Design review of a helical minibinder against a Halorubrum PKD domain-containing protein

The binder covers a surface of the Halorubrum PKD domain-containing protein made mostly of strands and their neighbouring loops. Valines and threonines offer places for nonpolar contact, lysine and arginine side chains add positive charge, and the loops expose stretches of backbone.

Target sequence: MGFIPTLFTPFTAPVDASQTTQADRYAAEVLAEITQPDSKNVLDGAGTDSFFANESNLDGIPTAEGSEVNVTLVDGNGTVQHTVGPPYQGESTAAATRVVVPESGYVGNHTCTATCRIEVRLW

Starting design, an 80-residue minibinder: SEEEEEELKIFKKAFQQILDIAEKNGISEDDFANAFIEFAEKVPPKKLAKKAAKLAAELKAEENLTLDDFVDKMMKIVNQ

Co-folded model of the target and the binder:
């Protein structure tokens, strides 16, 4: 097997740490888009539907040049309710998770009945 | 129904109190999300608001709450 080297060892730009910070920032920005302004982590149903309806909404949140982003809303059973962005296919990704709860009285097109999570994957 | 709306309101208040306590104690958003989702999965839906309110009350009584303390309190309440 070929020499696989010390070249991999910690060098000046640990990509994973930078991407993890970016994933956390991205998740915060997504929450700002999909949650109520005065009610922390409570979904705004219309804002949630709007965000997930159009992949171009991902472009409104800055990322490092060349990065890919996927955002999913996953219910308490592990079922994906909404997704936007390129599908994750096993790449090594940075990820951030946020828990969200439904808005009072909203029934909408999503099935977040008690808790859901937002998963941001960046690679 | 009015009853379902009131339960959701109670749950949301409790959830936000628990989230604020976790943040105050330096528990990361990722750790909070994973722990709270597991709590919510283990509690029957009709009991969730009451058990979340009880969790919020028990967490308020704690000083220097760690992630392990948070998880322990959750499991205690799940098993009640």
């Amino acid at each position: 097997m070929g020499f696989i080297p010390t070249l991999f060892t910690p060098f000046t730009a640990p990509v994973d740490a930078s991407q993890t910070t970016q994933a956390d920032r991205y998740a915060a920005e997504v929450l700002a888009e999909i949650t109520q302004p005065d009610s922390k982590n409570v979904l705004d149903g219309a804002g949630t539907d709007s965000f997930f309806a159009n992949e171009s909404n991902l472009d409104g949140i800055p990322t490092a040049e060349g990065s890919e982003v996927n955002v999913t809303l996953v219910d308490g059973n592990g079922t994906v309710q909404h997704t936007v962005g390129p599908p994750y296919q096993g790449e090594s990704t940075a990820a951030a998770t946020r828990v969200v709860v439904p808005e009072s009285g909203y029934v909408g097109n999503h099935t977040c009945t008690a808790t859901c999570r937002i998963e941001v994957r960046l690679w | 129904s009015e009853e379902e709306e009131e339960e959701l309101k109670i749950f949301k208040k409790a959830f936000q109190q628990i989230l604020d306590i976790a943040e105050k104690n330096g528990i990361s958003e990722d750790d909070f999300a994973n722990a709270f989702i597991e709590f919510a999965e283990k509690v029957p839906p009709k009991k969730l608001a009451k058990k979340a309110a009880k969790l919020a009350a028990e967490l308020k009584a704690e000083e220097n709450l760690t992630l392990d303390d948070f998880v322990d309190k959750m499991m205690k309440i799940v098993n009640q």

At the start, binder helix 1 lies along the target's Lys40 to Val42 loop and reaches Val99, Val101, Pro102 and Thr115. Helix 2 crosses target Thr97 to Val99 and extends to Thr115 and Arg117. All structures and binding outcomes here come from computation, and none has been measured. Each trial makes an edit to the incumbent, meaning the best design so far, and is judged against it.

Trial 1 makes the edit Phe11Gln in helix 1, where the phenylalanine rests against target Val101 and Thr115. Predicted affinity decreases, and Phe11 stays. The glutamine finds no lasting contact with the target, probably because a flexible polar amide is a poor substitute for a broad ring on this largely nonpolar patch.

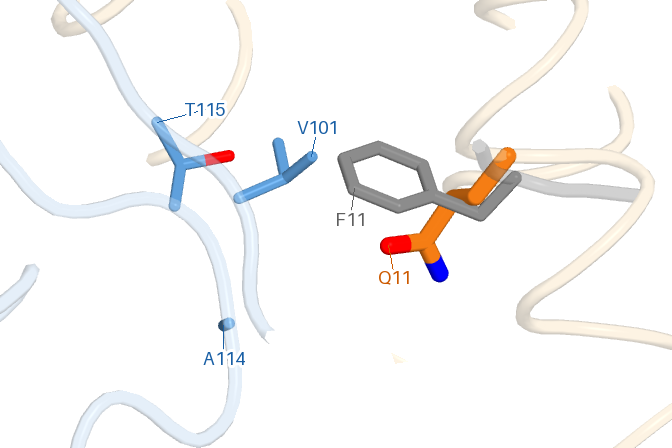
Phe11Gln near target Val101, Ala114 and Thr115, with the old side chain in gray, the new one in orange and target residues in blue. These views use one predicted model apiece and draw its polar contacts as dashes; the discussion ignores those that don't recur across predictions.

Trial 2, Met75Glu, changes a helix 4 residue that has no regular contact with the target. The modelled interaction gets stronger, and the variant becomes the incumbent. Glu75 has no regular target contact either, so the contacts do not explain the gain. An effect on the binder's own fold or overall charge is possible.

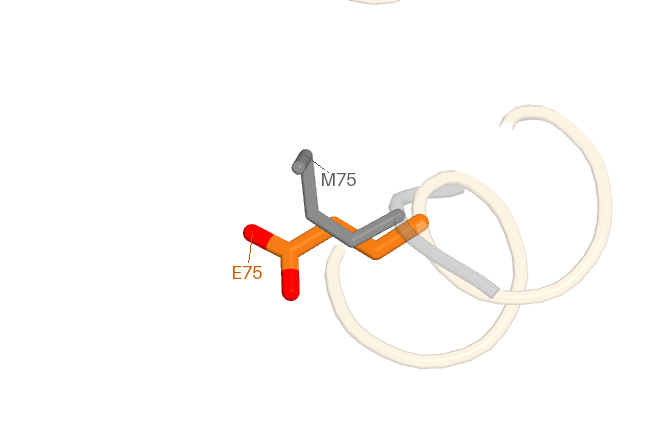
Met75Glu, with no target residue near enough to be drawn.

In trial 3, Glu41Asn replaces a helix 2 glutamate that lies against target Gly76. This design is predicted to bind better, and the edit is carried forward. The binder's new Asn41 only grazes Gly76, while its Gln16 gains contact with target Val42. Removing a long acidic side chain from beside the loop may help, though the contacts give no clear reason.

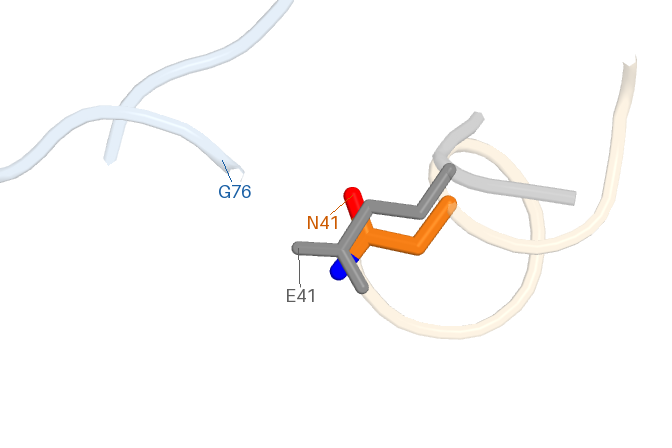
Glu41Asn beside target Gly76.

Trial 4 tests Leu8Tyr in helix 1, where the incumbent's leucine touches target Ser104. Predicted affinity increases, so Tyr8 joins Asn41 and Glu75 in the incumbent. The tyrosine lies along target Pro102, Glu103 and Ser104 and hydrogen-bonds to the backbone of Pro102 and Ser104. Binder Gln16 also trades its Val42 contact for a hydrogen bond to target Ser39. A flat ring with a polar tip likely suits this loop because it can both cover it and bond to its backbone.

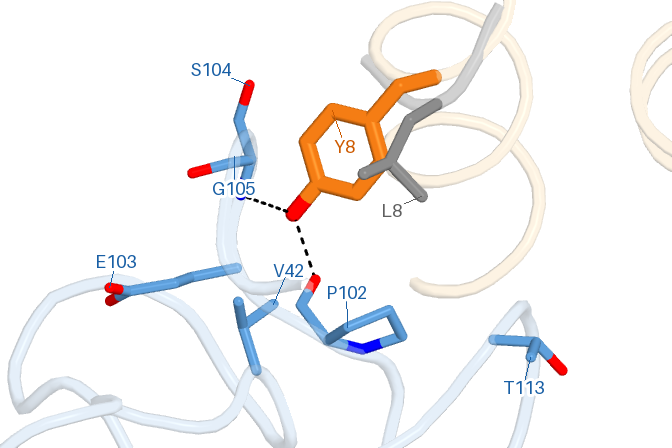
Leu8Tyr with target Val42, Pro102, Glu103 and Ser104.

Trial 5, Tyr8Arg, exchanges that tyrosine, with its hold on the target's Pro102 to Ser104 loop, for a long basic side chain. The modelled interaction gets weaker, and Tyr8 is retained. Arg8 does not settle on the target, and binder Asn41 loses touch with target Gly76. Arginine is a capable hydrogen-bond donor, so the result suggests that this loop also calls for a rigid shape.

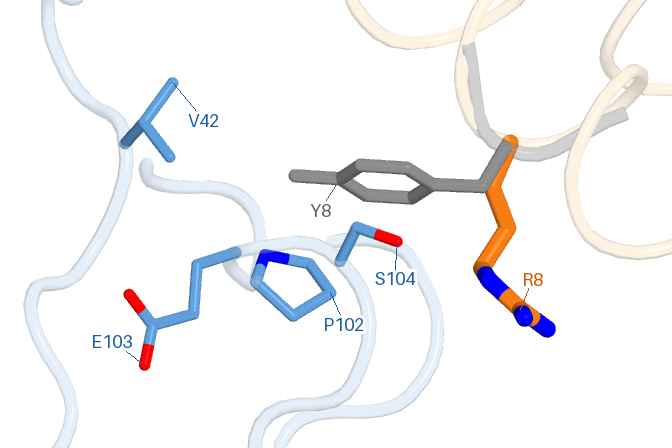
Tyr8Arg with target Val42, Pro102, Glu103 and Ser104.

Trial 6 applies Tyr8His to the same tyrosine, bonded to the backbone of target Pro102 and Ser104. Predicted affinity is about unchanged, and the incumbent stands. Histidine covers the same stretch of loop and keeps the bond to Pro102, though not the one to Ser104. A ring that can donate a hydrogen bond appears sufficient, and the Ser104 bond looks dispensable.

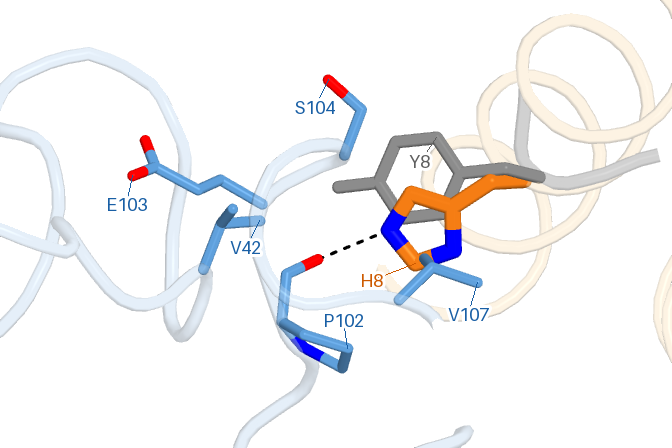
Tyr8His beside target Pro102, Glu103, Ser104 and Val107.

Trial 7 is Asp30Ser in helix 2. The aspartate hydrogen-bonds to the backbone of target Thr97 and forms a salt bridge with Arg98, but also sits near the target's negatively charged Asp24. The variant is predicted to bind about as well, and Asp30 stays. Serine keeps the backbone bond and hydrogen-bonds to Arg98, while binder Tyr8 loses contact with target Glu103. Relief from the repulsion by Asp24 may offset the lost salt bridge.

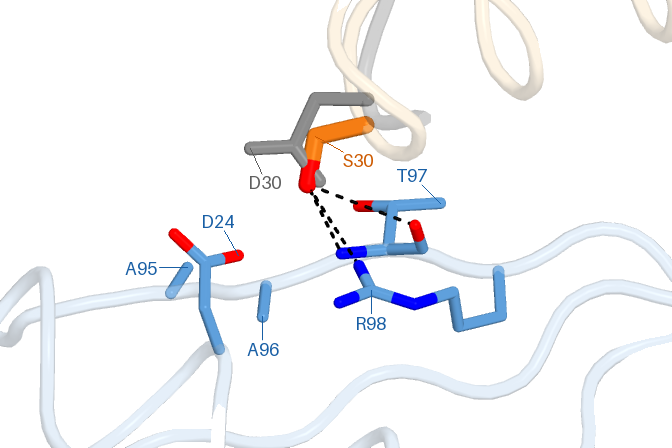
Asp30Ser among target Asp24, Thr97 and Arg98.

In trial 8, Ala40Leu enlarges a helix 2 residue that only brushes target Thr115. Predicted affinity decreases, and the edit is dropped. Leucine does sit against Thr115, but binder Asp30 loses its salt bridge to target Arg98 and its proximity to Asp24, and binder Tyr8 loses target Glu103. The added bulk may shift the binder enough to cost more than the local contact is worth.

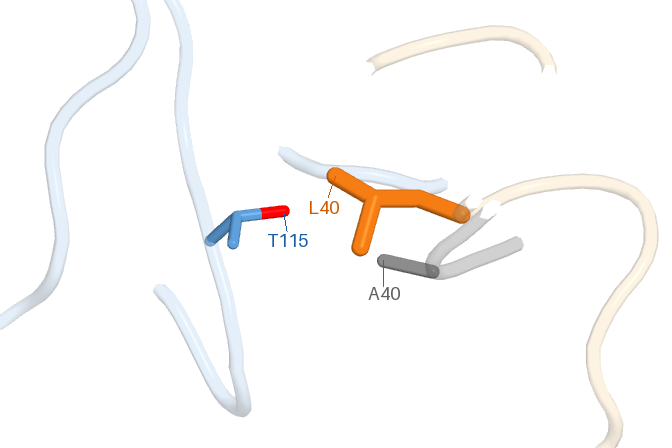
Ala40Leu next to target Thr115.

Trial 9 makes the edit Ile37Glu, where the helix 2 isoleucine lies against target Val99 and Arg117. The modelled interaction holds roughly steady, leaving Ile37 in place. Glutamate stays against Arg117 and forms a salt bridge with it, but gives up Val99. Binder Glu29 loses a salt bridge to target Arg98, and binder Tyr8 loses target Glu103. The new charge pair plausibly balances these losses.

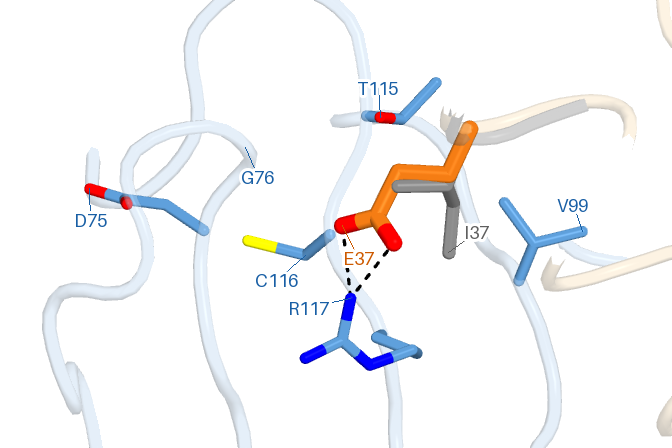
Ile37Glu with target Val99, Thr115 and Arg117.

Trial 10, Lys12Phe, alters a helix 1 lysine that leans on target Val42. The design is predicted to bind worse and is set aside. Phenylalanine makes no sustained target contact, and binder Gln16 loses its hydrogen bond to target Ser39, although binder Ala40 gains contact with target Thr115. Lysine's flexible carbon chain may reach Val42 in a way that this bulky ring cannot.

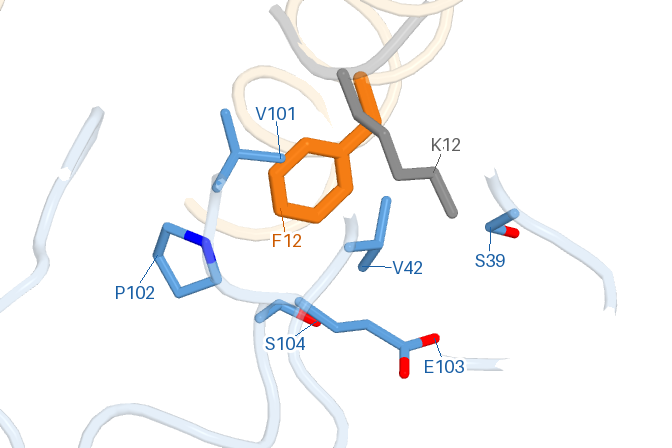
Lys12Phe near target Ser39, Val42, Val101 and Pro102.

Trial 11 tests Asn41Ser on the binder, whose asparagine, in the current incumbent, touches target Gly76 and hydrogen-bonds to its backbone. There is little change in predicted affinity, and the asparagine is kept. Serine does not stay in contact with the target, so the Gly76 interaction seems to add little. The gain in trial 3 may therefore owe more to removing glutamate than to adding asparagine.

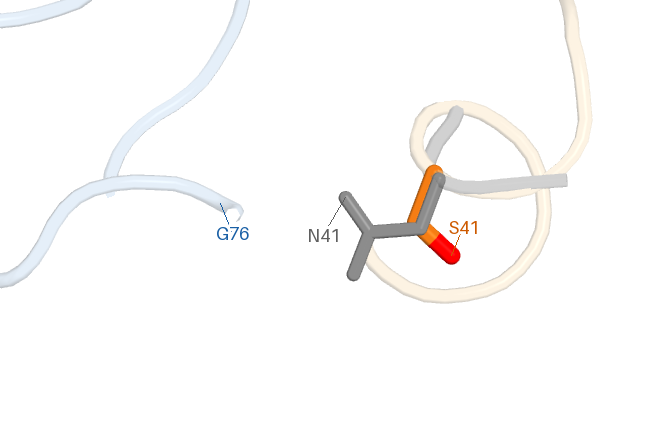
Binder edit Asn41Ser beside target Gly76.

In trial 12, Phe11Tyr adds a hydroxyl to the ring that now rests on target Val101 and Ala114. The modelled interaction is about as strong as before, and Phe11 remains. Tyrosine keeps Val101 and exchanges the Ala114 contact for a hydrogen bond to target Thr115, which binder Ala40 also comes to rest against. Keeping a ring on Val101 is probably what matters, with no evident net benefit from the hydroxyl.

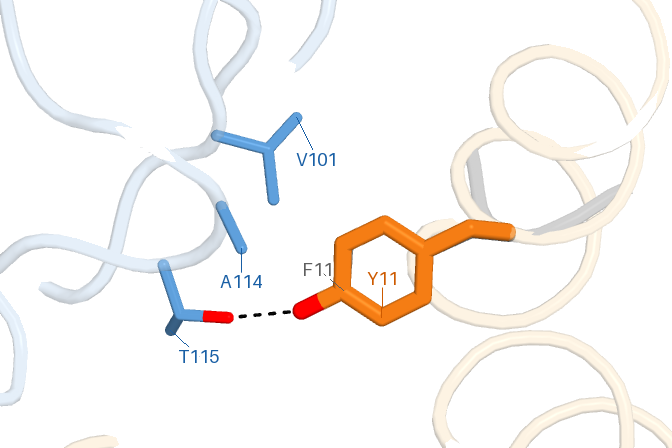
Phe11Tyr with target Val101, Ala114 and Thr115.

Trial 13, Phe11Met, puts a flexible nonpolar chain in place of the same ring on target Val101 and Ala114. Predicted affinity decreases, so the incumbent is unchanged. Methionine makes only glancing contact with target Thr115. Binder Asp30 loses its salt bridge to target Arg98, and binder Asn41 comes away from target Gly76. Nonpolar character alone appears insufficient here, which points to the size and flatness of the ring.

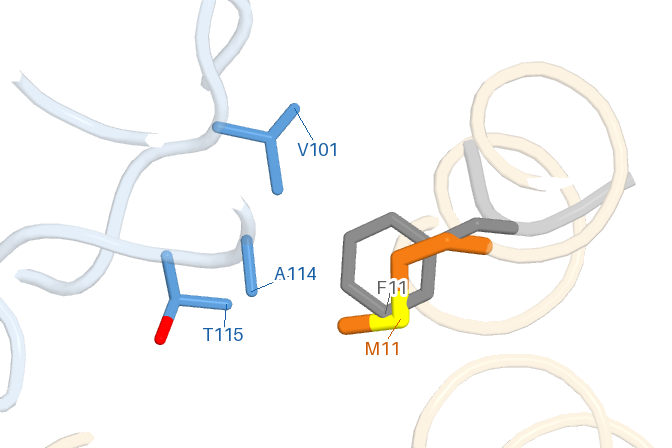
Phe11Met with target Val101, Ala114 and Thr115.

Trial 14 makes the edit Lys12His at the lysine that contacts target Val42. The variant is predicted to bind much like the incumbent, which keeps Lys12. Histidine retains a light touch on Val42, while binder Gln16 loses its hydrogen bond to target Ser39. Since that bond disappears here without a clear cost, its loss alone is unlikely to explain trial 10.

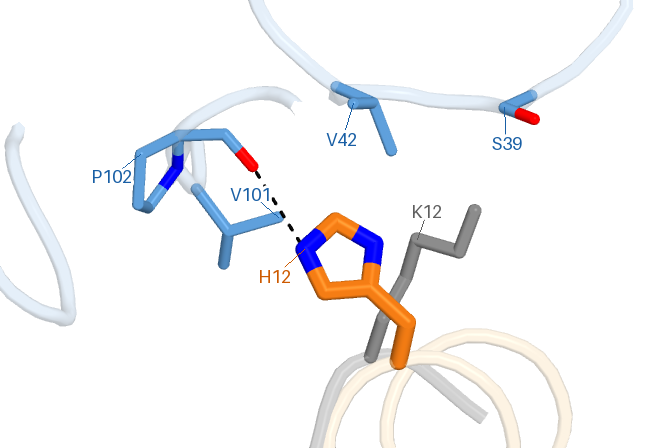
Lys12His near target Ser39, Val42, Val101 and Pro102.

In trial 15, Lys12Ala shortens that lysine, which lies on target Val42, to a methyl group. The modelled interaction gets weaker, and the edit is not kept. Alanine has no lasting target contact, and binder Gln16 touches target Ser39 instead of hydrogen-bonding to it. Across lysine, histidine, phenylalanine and alanine, the likeliest reading is that position 12 benefits from at least some contact with Val42, though polarity may also count.

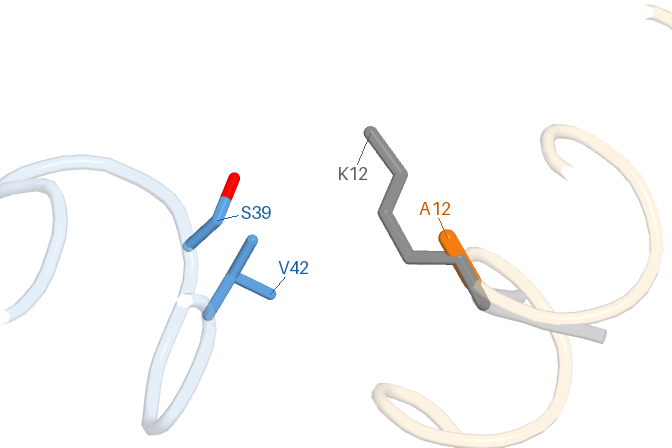
Lys12Ala with target Ser39 and Val42.

Trial 16 is Glu29Arg in helix 2, where the glutamate lies against target Arg98 and forms a salt bridge with it. Predicted affinity decreases sharply, and Glu29 stays. The variant cannot be placed reliably on the target, so its contacts are unknown. The probable cause is that an attractive charge pair becomes two positive side chains facing each other.

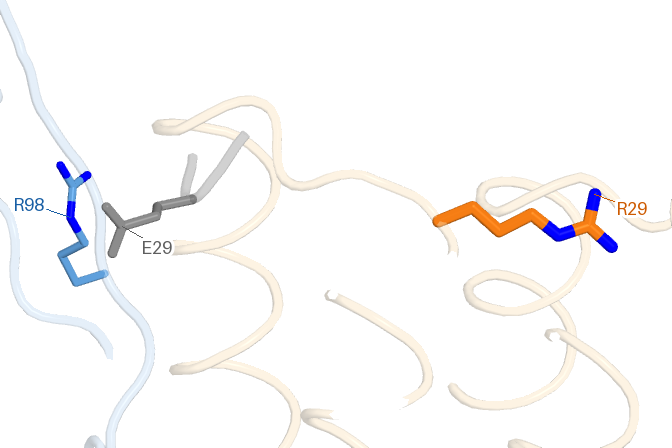
Glu29Arg beside target Arg98, with the variant laid onto the incumbent's pose.

Trial 17, Ile37Tyr, replaces the isoleucine that touches target Val99 and Arg117. Predicted affinity stays about level, and Ile37 is retained. Tyrosine leaves Val99, lies against target Asp75, Gly76, Cys116 and Arg117, and hydrogen-bonds to the backbone of Asp75. Binder Ala40 also gains contact with target Thr115. As with glutamate at this position, the new interactions seem only to compensate for what is given up.

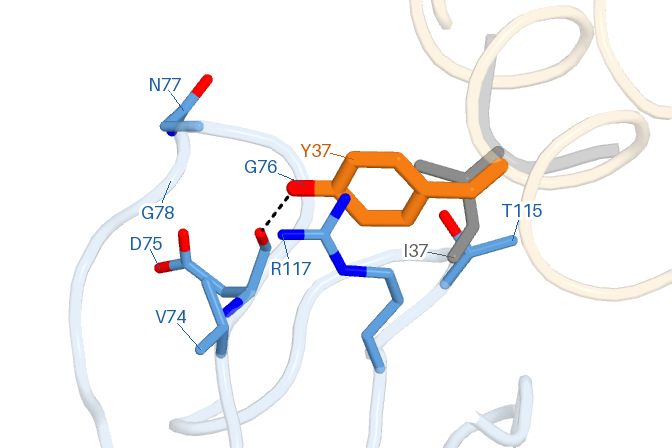
Ile37Tyr among target Asp75, Gly76, Thr115 and Arg117.

Trial 18 applies Phe11Gln to the current incumbent, in which the ring contacts target Val101 and Ala114. As in trial 1, the design is predicted to bind worse, and Phe11 stays. Glutamine merely skims Ala114. The edits adopted since then apparently do not remove the preference for an aromatic ring here.

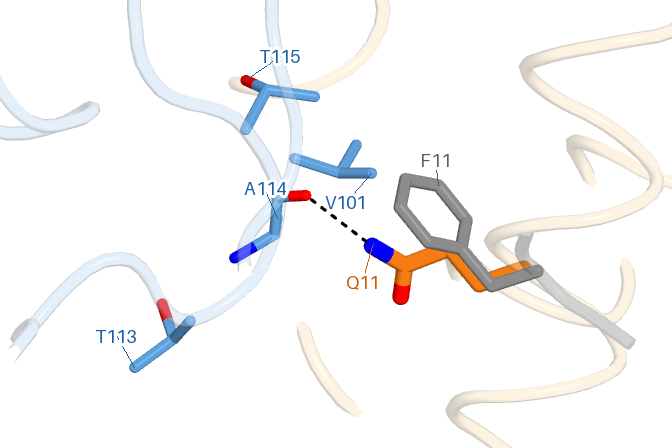
Phe11Gln near target Val101, Thr113, Ala114 and Thr115.

Trial 19 tests Phe15Ala in helix 1, where the ring sits against the target's Asn41, Val99 and Val101. The modelled interaction gets much weaker, and the edit is rejected. Alanine has only a faint contact with Val101. Binder Lys12 and Phe36 pick up target Val101 and Val99 respectively, while binder Asp30 loses its Arg98 salt bridge and its proximity to Asp24, and binder Asn41 leaves target Gly76. Removing the ring probably opens a gap in the middle of the interface that these adjustments cannot fill.

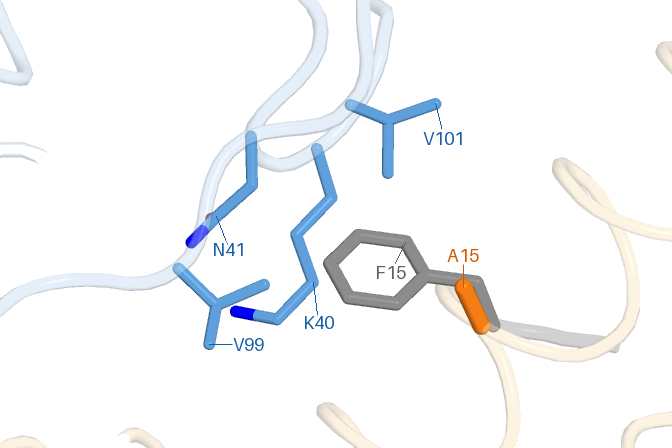
Phe15Ala with target Lys40, Asn41, Val99 and Val101.

The best design overall is the one from trial 4, carrying Leu8Tyr, Glu41Asn and Met75Glu. It is predicted to bind far better than the starting design, and its interface is modelled with confidence.

Final design: SEEEEEEYKIFKKAFQQILDIAEKNGISEDDFANAFIEFANKVPPKKLAKKAAKLAAELKAEENLTLDDFVDKMEKIVNQ

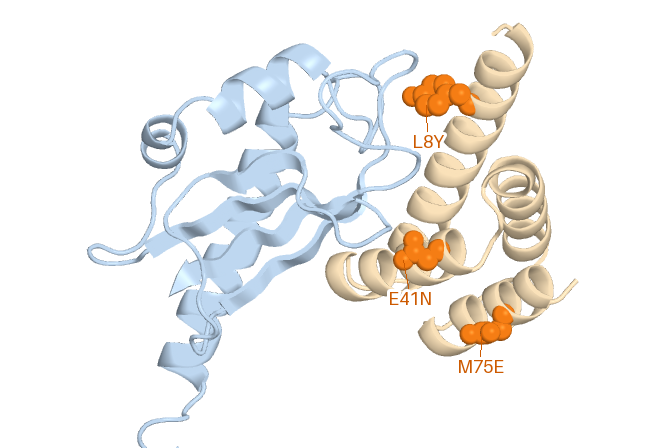
The whole final complex, with the target in pale blue, the binder in pale orange and the side chains changed by Leu8Tyr, Glu41Asn and Met75Glu as orange spheres.

The predictions favor a binder with a row of aromatic side chains along helix 1. Phe15 covers the target's Asn41, Val99 and Val101, and reducing it to alanine carries a large predicted cost. Position 11 wants phenylalanine or tyrosine against target Val101, with neither methionine nor glutamine an adequate substitute. Position 8 does best with a ring that can hydrogen-bond to the backbone of target Pro102, either tyrosine or histidine. Alongside these, position 12 favors lysine or histidine within reach of target Val42 over phenylalanine or alanine.

On helix 2, the predictions favor keeping Glu29 opposite target Arg98, although arginine is the only alternative tried. Position 30 accepts aspartate or serine, both of which bond to the target's Thr97 backbone and to Arg98. Position 37 accepts isoleucine, glutamate or tyrosine, all of which lie against target Arg117. Alanine is preferred to leucine at binder position 40, and a short neutral polar side chain to glutamate at 41. Away from the interface, binder Glu75 is favored over methionine for reasons the contacts do not reveal.

The final model also has binder Gln16 and Leu19 on the loop around target Lys40, and binder Asp20 and Glu23 in salt bridges with that lysine. Binder Phe32 and Ala33 rest on target Val99, and binder Phe36 on target Thr115. No trial edits these positions, so their importance is untested. Above all, the predictions argue against losing the rings at binder positions 8, 11 and 15, placing a positive charge at position 29, and assuming that a bulkier side chain or an extra contact will help in itself.